Design review of a minibinder against a DUF2255 family protein

A tryptophan sits on a loop in this binding site, in the company of a tyrosine, a histidine, a threonine-bearing strand and a helix rich in alanine and proline. The target is a DUF2255 family protein from Micrococcales, and the binder is a helical minibinder of 87 residues. Every structure, and every verdict on whether binding rises, falls or holds, is computed rather than measured.

Target sequence: MEQWTADELRRIDASAELRVASERPDGSLRPATTIWHSALGDALYIRSAHGPENGWFRRALHAGRGRISAGGVEKDVTFELADPSVRAELDRALHQKYDRYGPAPIAAITGGDVLETTLKVTPRAEAKPRG

Starting binder: SRRLRLLYEEFKGIAQRVTGGGEKEDLTEEDRRQLEREVVEWVRRNRVSKREALRVGNALFVKYGRNRVYVYAFLFAFVFLDRLFAQ

Folding the sequences together gives this model.
């Protein structure tokens, strides 16, 4: 069972930015996208600011696999839709983390249509080197 | 105000240059370094306060926030400015 260590999650959550990339069918990585994120409990969550039709989101969800980089932590991961029960708590965590940058950016990642773009991000064992 | 409009237009110019007018797919590391350099110069040249930077950044986000590469630039800039003003 792969889990974030407490140290990894702390470093990831302390970073304001996360870079996310999905895998292509051949296992190579698509270009990374910079997004905002939050830990909640022992898990990591991300959302699509441009909603469920955003290309990186659709590709991450369909691939189910990829890689993230934040706070000096870089790991291969899996993506899956989060349990809807975390959506409101995640909104509060995102506000606590990101309200400092003013109302416009936080509004883009909380509430409304973006709630359904909530992905749980879970580490997985490192695959063979990408080539 | 006239001052905030000037700050807005200058920061808009920086974002337009770095994003290729919103036409790029993503920002490169070189684009990020350019954004940092130009933002530092903008803050120093105009003596931009933290409050002013937030007001300008939020206004630009409202205006251009439907364009993905502009959003990438603004997210990076918000974090960078926060660090810059903390020094």
């Amino acid at each position: 069972m792969e889990q974030w260590t407490a140290d990894e999650l702390r470093r990831i959550d302390a970073s304001a930015e996360l870079r996310v990339a999905s895998e292509r069918p051949d296992g190579s990585l698509r270009p990374a996208t910079t997004i905002w994120h939050s830990a909640l409990g022992d898990a990591l969550y991300i959302r699509s600011a441009h909603g469920p039709e955003n290309g990186w989101f659709r590709r991450a969800l369909h691939a189910g696999r990829g890689r993230i980089s934040a706070g000096g932590v870089e790991k291969d991961v899996t993506f899956e839709l989060a349990d809807p029960s975390v959506r409101a708590e995640l909104d509060r965590a995102l506000h606590q983390k990101y309200d400092r940058y003013g109302p416009a950016p936080i509004a883009a990642i909380t509430g409304g249509d973006v709630l359904e773009t909530t992905l749980k991000v879970t580490p997985r064992a490192e695959a063979k080197p990408r080539g | 105000s006239r001052r905030l409009r000037l700050l807005y237009e200058e920061f808009k110019g920086i974002a337009q240059r770095v994003t290729g007018g919103g036409e790029k797919e993503d920002l490169t590391e070189e684009d990020r370094r350019q954004l940092e350099r130009e933002v530092v110069e903008w803050v120093r040249r105009n003596r931009v306060s933290k409050r002013e930077a937030l007001r300008v950044g939020n206004a630009l986000f409202v205006k251009y926030g439907r364009n993905r590469v502009y959003v990438y630039a603004f997210l990076f800039a918000f974090v960078f400015l926060d660090r810059l003003f903390a020094q």

Each round mutates the parent sequence, meaning the best binder so far, and its mutations carry forward only where stated.

1. The binder takes tryptophan in place of loop residue Arg66, which grazes target His50, and methionine in place of Asp82, which forms a salt bridge from helix 4 to target Arg100 and rests on Tyr101. This variant is predicted to be a far worse binder than the parent sequence. No reliable pose emerges, so loss of the charge pair is only a possible cause.

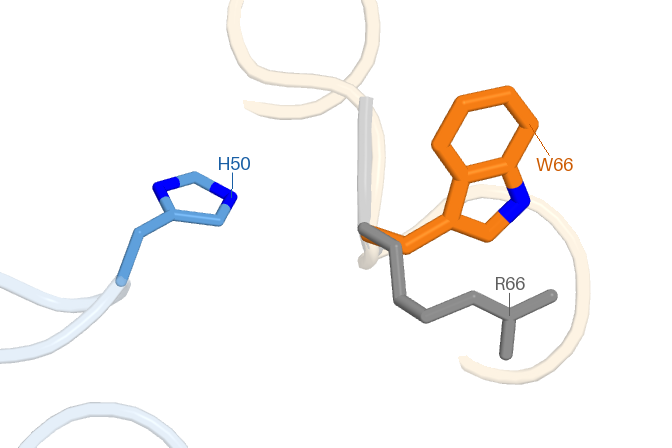
Tryptophan in place of Arg66, overlaid on the parent's pose near target His50, with the old side chain gray, the new one orange and the target blue. These views use one predicted model apiece and draw its polar contacts as dashes; the discussion ignores those that don't recur across predictions.

2. Helix 4 receives leucine in place of Phe76, which skims target Glu17, and tyrosine in place of Phe78, which lies against target Tyr101 and Pro105. Where these mutations are made, predicted affinity slips. Leu76 stays marginal, while Tyr78 adds target Trp36. Its hydroxyl may be unwelcome in these largely nonpolar surroundings.

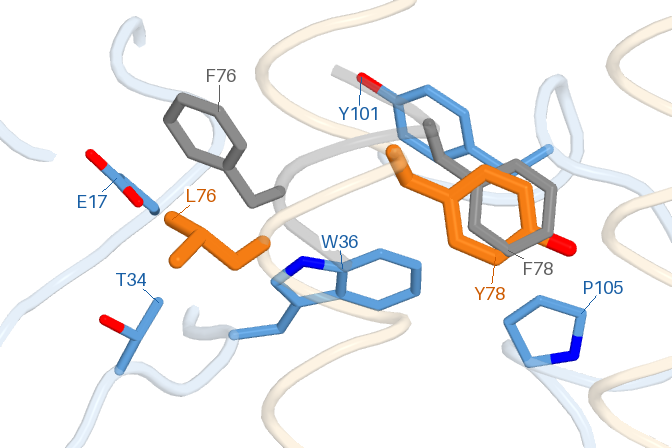
Leucine in place of Phe76 and tyrosine in place of Phe78, with target Glu17, Trp36, Tyr101 and Pro105.

3. This round puts tyrosine in place of Phe61, which reaches from helix 3 to target Ala104, Pro105 and Ala108, and glutamine in place of Val71, which meets target His50 from helix 4. The modelled binder ends up binding better, and both mutations carry forward. Tyr61 keeps its packing and hydrogen-bonds to target His50, while Gln71 only brushes target Ala49 and His50. The new bond may help, but neither mutation is isolated.

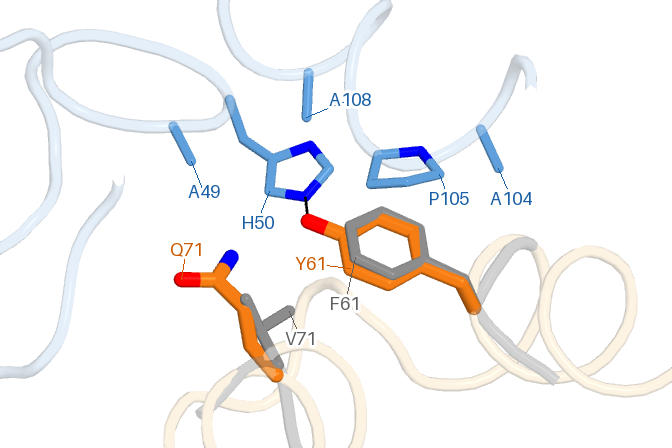
Tyrosine in place of Phe61 and glutamine in place of Val71, with target Ala49, His50 and Pro105.

4. The mutations are glutamate in place of Arg66, now resting on target His50, and valine in place of Leu75, which lies on target Trp36. The computed outcome is a large loss of binding. Both residues keep their partners, so the contacts do not explain it, though the charge reversal may contribute.

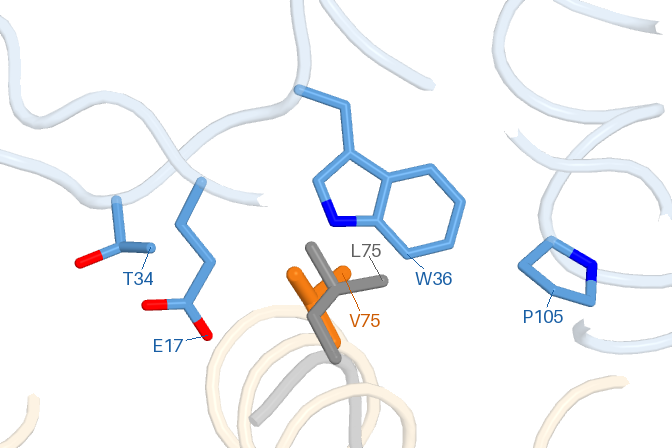
Valine in place of Leu75, with target Glu17, Thr34, Trp36 and Pro105.

5. Helix 4 takes phenylalanine in place of Arg68, which grazes target Asn54, and tryptophan in place of Val79, which sits on target Ala16. In silico, the pair should lower affinity sharply. Phe68 meets target Thr33 and Trp56, and Trp79 finds no new partner. Binder Arg32 loses a hydrogen bond to target Thr34 as binder Tyr72 gains one, suggesting that the bulky rings shift the fit.

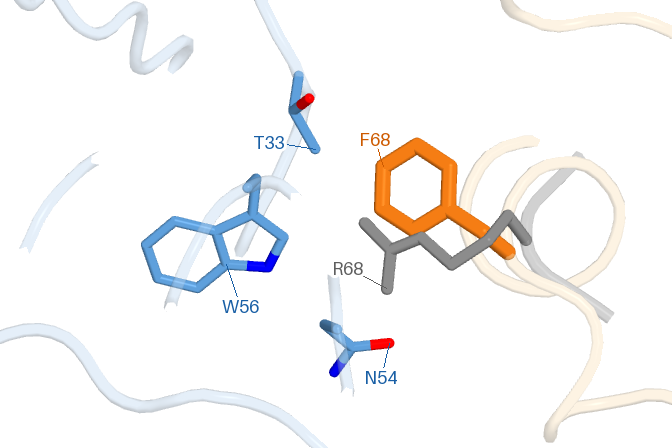
Phenylalanine in place of Arg68, with target Thr33, Asn54 and Trp56.

6. The binder gets phenylalanine in place of Tyr61, which bonds to target His50, and aspartate in place of Tyr72, which leans from helix 4 on target Thr33. The variant is predicted to be a far better binder and becomes the parent sequence. Phe61 keeps its packing without the bond, and Asp72 hydrogen-bonds to both backbone and side chain of target Thr34. Binder Asp26 now reaches target Pro31, binder Glu29 pairs with target Arg19, and binder Arg32 lies against that same arginine. A small acceptor plausibly lets the binder settle closer to the strand.

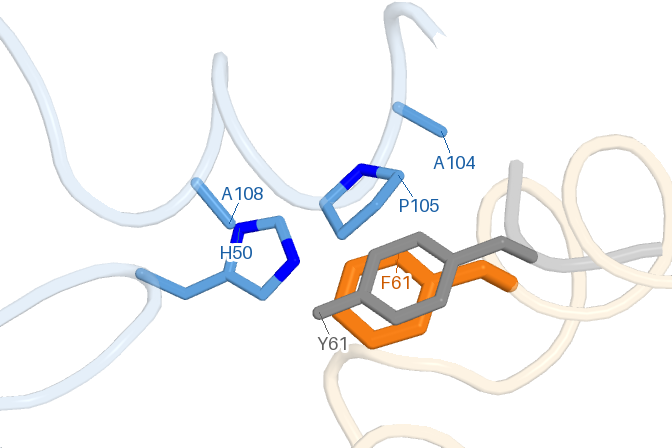
Phenylalanine in place of Tyr61, with target His50, Ala104, Pro105 and Ala108.

7. Tryptophan goes in place of both Gln71, which now touches target Ala49 and bonds to Asn54, and Asp82, the partner of target Arg100. With these mutations, modelled affinity falls steeply. Trp71 reaches target Ala108 and Ile109, and Trp82 lies on target Arg100 and Tyr101. The extra packing probably cannot repay the lost hydrogen bond and salt bridge, or the vanished contacts with target Pro31 and Arg19.

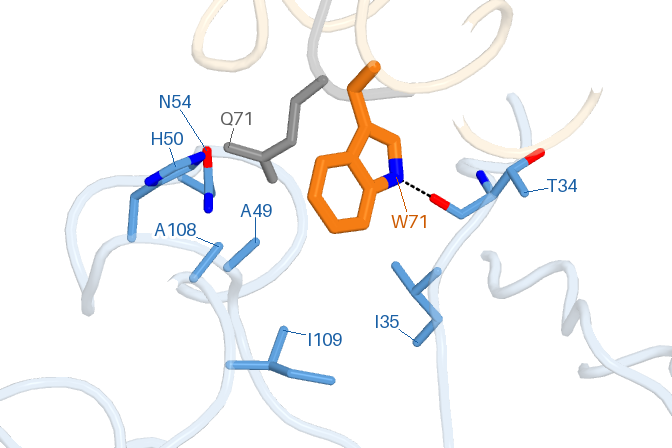
Tryptophan in place of Gln71, with target Ala49, Asn54, Ala108 and Ile109.

8. This round tries proline in place of Arg68, which skims target Asn54 and Gly55, and histidine in place of Phe76, now against target Glu17 and Thr34. The binder ends up with better predicted binding, and both mutations are kept. His76 retains the packing and adds a hydrogen bond to target Glu17, while Pro68 hardly meets the target. A polar ring likely suits the carboxylate, though proline may also steady the start of helix 4.

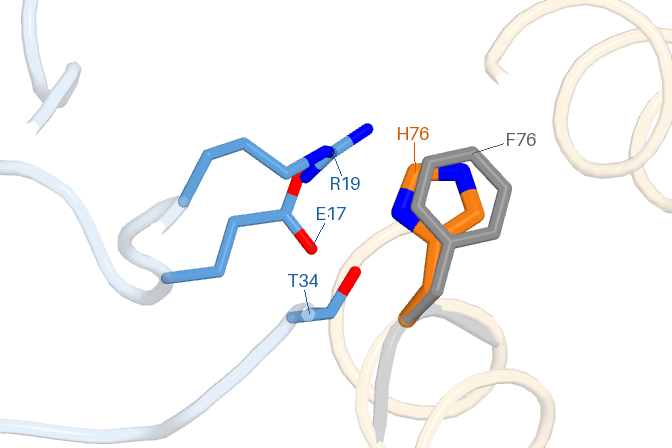
Histidine in place of Phe76, with target Glu17, Arg19 and Thr34.

9. The mutations are tyrosine in place of Arg32, which bonds from helix 2 to target Thr34 and the Ala32 backbone, and proline in place of Phe61, which covers the target helix. The outcome is a large predicted loss of binding. Tyr32 bonds to the backbone of target Thr34, and new salt bridges form to target Arg59, but Pro61 touches only target Ala104. Losing the ring and possibly distorting helix 3 could outweigh those gains.

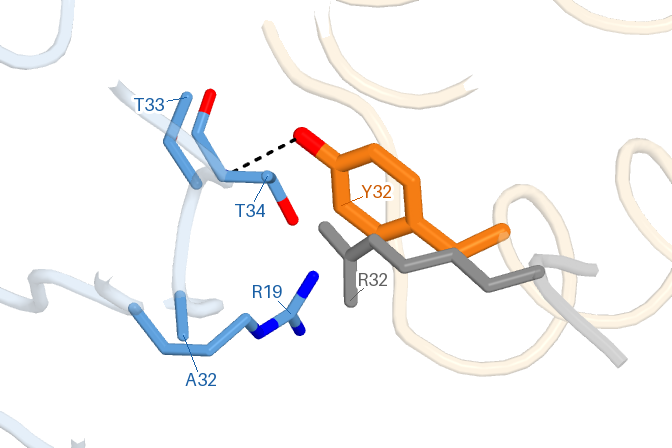
Tyrosine in place of Arg32, with target Arg19, Ala32, Thr33 and Thr34.

10. Helix 3 takes lysine in place of Leu54, which rests on target Tyr101, and proline in place of Phe61, which spans target Ala104, Pro105 and Ala108. In silico, this should greatly lower affinity. The binder cannot be placed with confidence. Two heavy losses now share Pro61, which implicates it without isolating it.

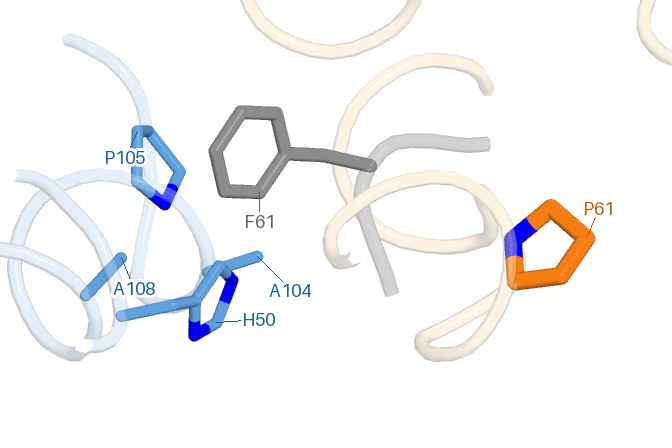
Proline in place of Phe61, overlaid on the parent's pose, with target His50, Ala104, Pro105 and Ala108.

11. The binder receives histidine in place of Asn58, which bonds from helix 3 to the target backbone at Tyr101 and Ala104, and proline in place of Asp72, the partner of target Thr34. The variant is a worse binder in the model. His58 keeps only the bond to target Tyr101, and both Pro72 and binder Arg32 lack bonds to target Thr34. The thinner polar network is the likely cause.

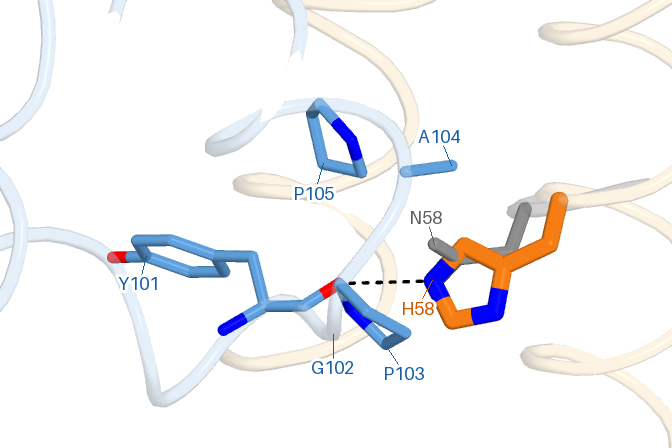
Histidine in place of Asn58, with target Tyr101 through Pro105.

12. This round puts glutamate in place of Asp26, a loop residue against target Pro31, and phenylalanine in place of Leu75, against target Trp36. Where both are made, predicted affinity is about preserved. Glu26 adds salt bridges to target Arg30 and Arg59, and Phe75 adds target Ala49. The contacts do not explain why no gain follows.

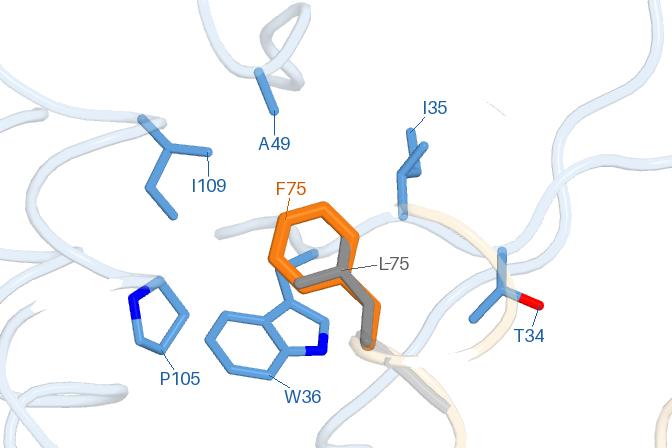
Phenylalanine in place of Leu75, with target Trp36, Ala49, Pro105 and Ile109.

13. Helix 3 gets tyrosine in place of Phe61, on the target helix, and phenylalanine in place of Val62, which grazes target Ala104. The modelled binder ends up binding about as well as before. Tyr61 touches target His50 without a hydrogen bond, and Phe62 stays peripheral. Either ring seems to serve at position 61.

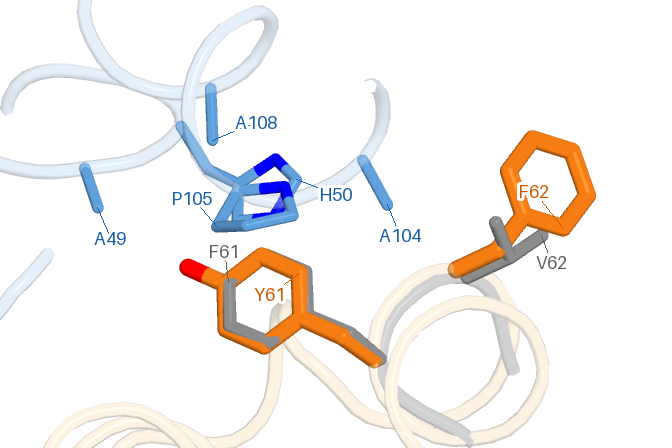
Tyrosine in place of Phe61 and phenylalanine in place of Val62, with target His50, Ala104 and Pro105.

14. Glutamate goes in place of both Arg55 and Ala59, helix 3 residues with no lasting target contact. The computed outcome is no real change in binding. Neither glutamate engages the target, which probably explains the tolerance.

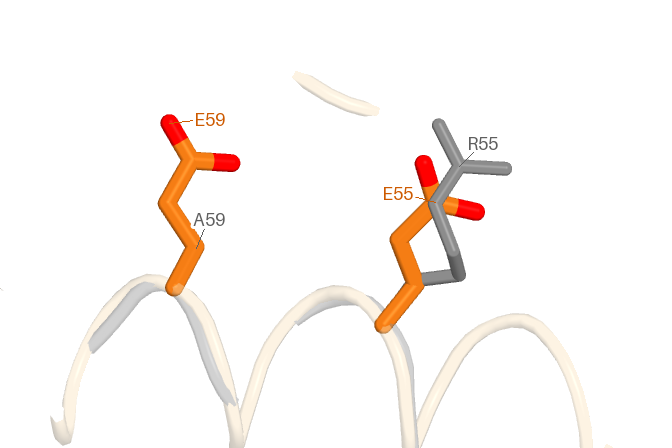
Glutamate in place of Arg55 and of Ala59.

15. Helix 4 takes tyrosine in place of His76, which bonds to target Glu17, and phenylalanine in place of Val79, which nestles among target Ala16, Glu17 and Trp36. In silico, these should lower affinity. Tyr76 reaches target Arg19 but loses the bond, and Phe79 loses target Trp36. The larger rings may fit this spot poorly.

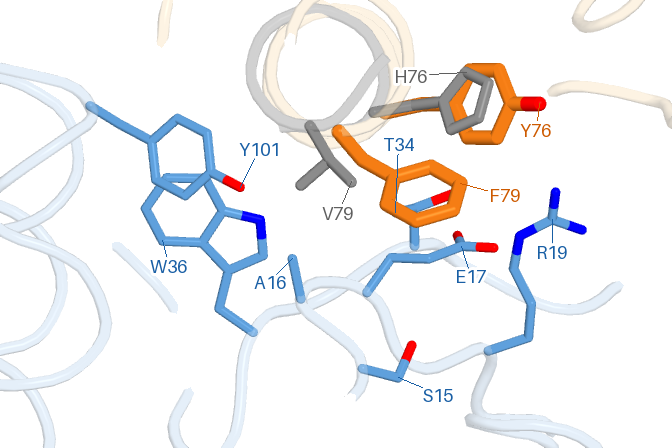
Tyrosine in place of His76 and phenylalanine in place of Val79, with target Ala16, Glu17, Arg19 and Trp36.

16. The mutations are serine in place of loop residue Gly65, which skims target His50, and valine in place of Leu75, which meets target Trp36 through packing and a backbone hydrogen bond. The variant is predicted to be about as good a binder as the parent sequence. Ser65 bonds to target His50, while Val75 loses its bond but touches target Thr34, Ile35 and Trp36. This points toward Glu66 as the trouble in round 4, although the parent differs and serine may compensate.

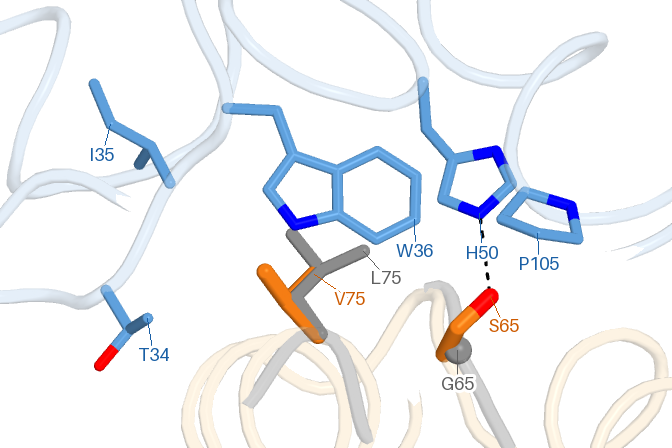
Serine in place of Gly65 and valine in place of Leu75, with target Thr34, Ile35, Trp36 and His50.

17. The binder takes arginine in place of Glu30, a helix 2 residue without a steady partner, and threonine in place of Val79, beside target Ala16, Glu17 and Trp36. With both made, computed affinity roughly holds. Arg30 stays unengaged, and Thr79 hydrogen-bonds to target Glu17 while keeping its other neighbours, probably because it is shaped like valine.

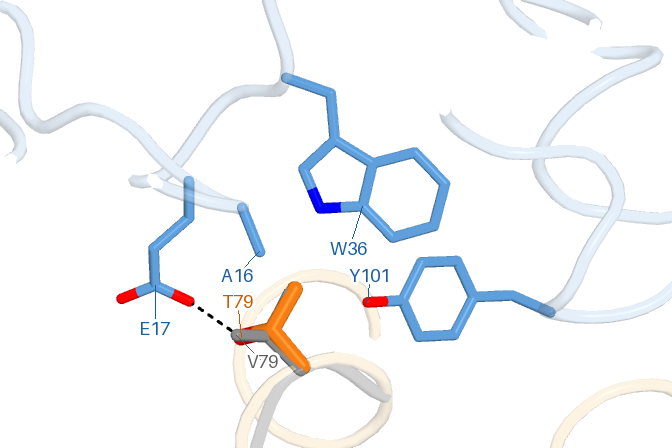
Threonine in place of Val79, with target Ala16, Glu17, Trp36 and Tyr101.

18. This round tries lysine in place of Arg32, which bonds to target Ala32 and Thr34, and methionine in place of Val62, at the edge of target Ala104. The binder ends up with about the same predicted binding. Lys32 keeps the bond to target Thr34, which may suffice, and Met62 remains marginal.

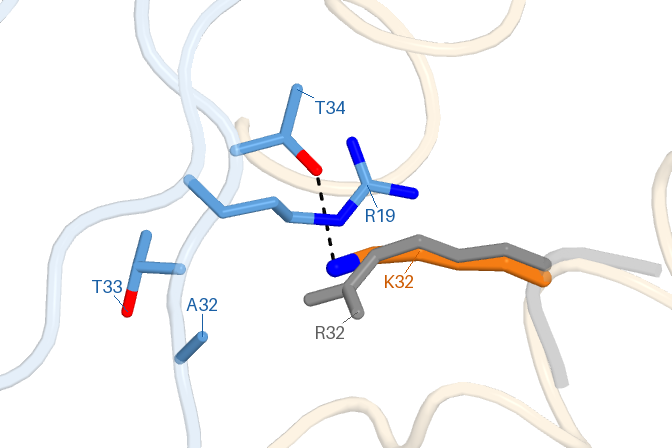
Lysine in place of Arg32, with target Arg19, Ala32, Thr33 and Thr34.

The best design is the round 8 variant, which differs from the start by Pro68, Gln71, Asp72 and His76. It is predicted to bind far better than the start, with a confidently modelled interface.

Final binder: SRRLRLLYEEFKGIAQRVTGGGEKEDLTEEDRRQLEREVVEWVRRNRVSKREALRVGNALFVKYGRNPVYQDAFLHAFVFLDRLFAQ

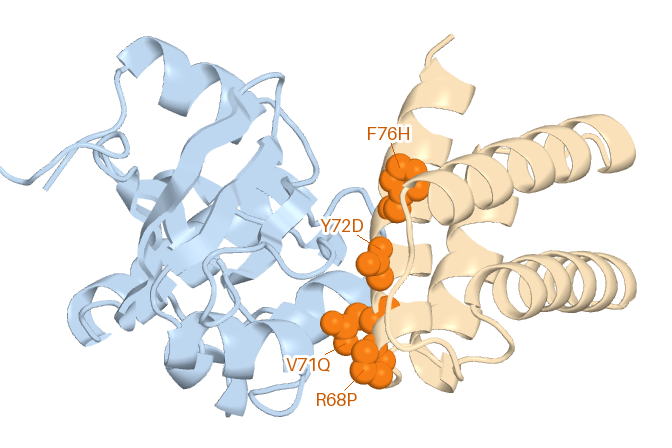
The final complex, with the target pale blue, the binder pale orange and the side chains that differ from the start as orange spheres.

The predictions favor a nonpolar core bordered by well-matched polar groups. In the core, binder Leu54, Leu75 and Phe78 together cover target Tyr101, Trp36 and Pro105, and phenylalanine or tyrosine at binder position 61 lies over the target helix. Position 79 does best with compact valine or threonine, while position 75 appears more flexible about size.

Around that core, the favored binder offers Asp72 and a basic residue at position 32 to target Thr34, His76 to target Glu17, Gln71 to target Ala49 and Asn54, Asn58 to the target backbone, and Asp82 to target Arg100. The predictions disfavor variants with proline at binder position 61 or 72, large rings at 71 or 79, or replacements for Arg66 or Asp82. Because the mutations come in pairs, each of these preferences is an inference, and added contacts alone do not ensure better predicted binding.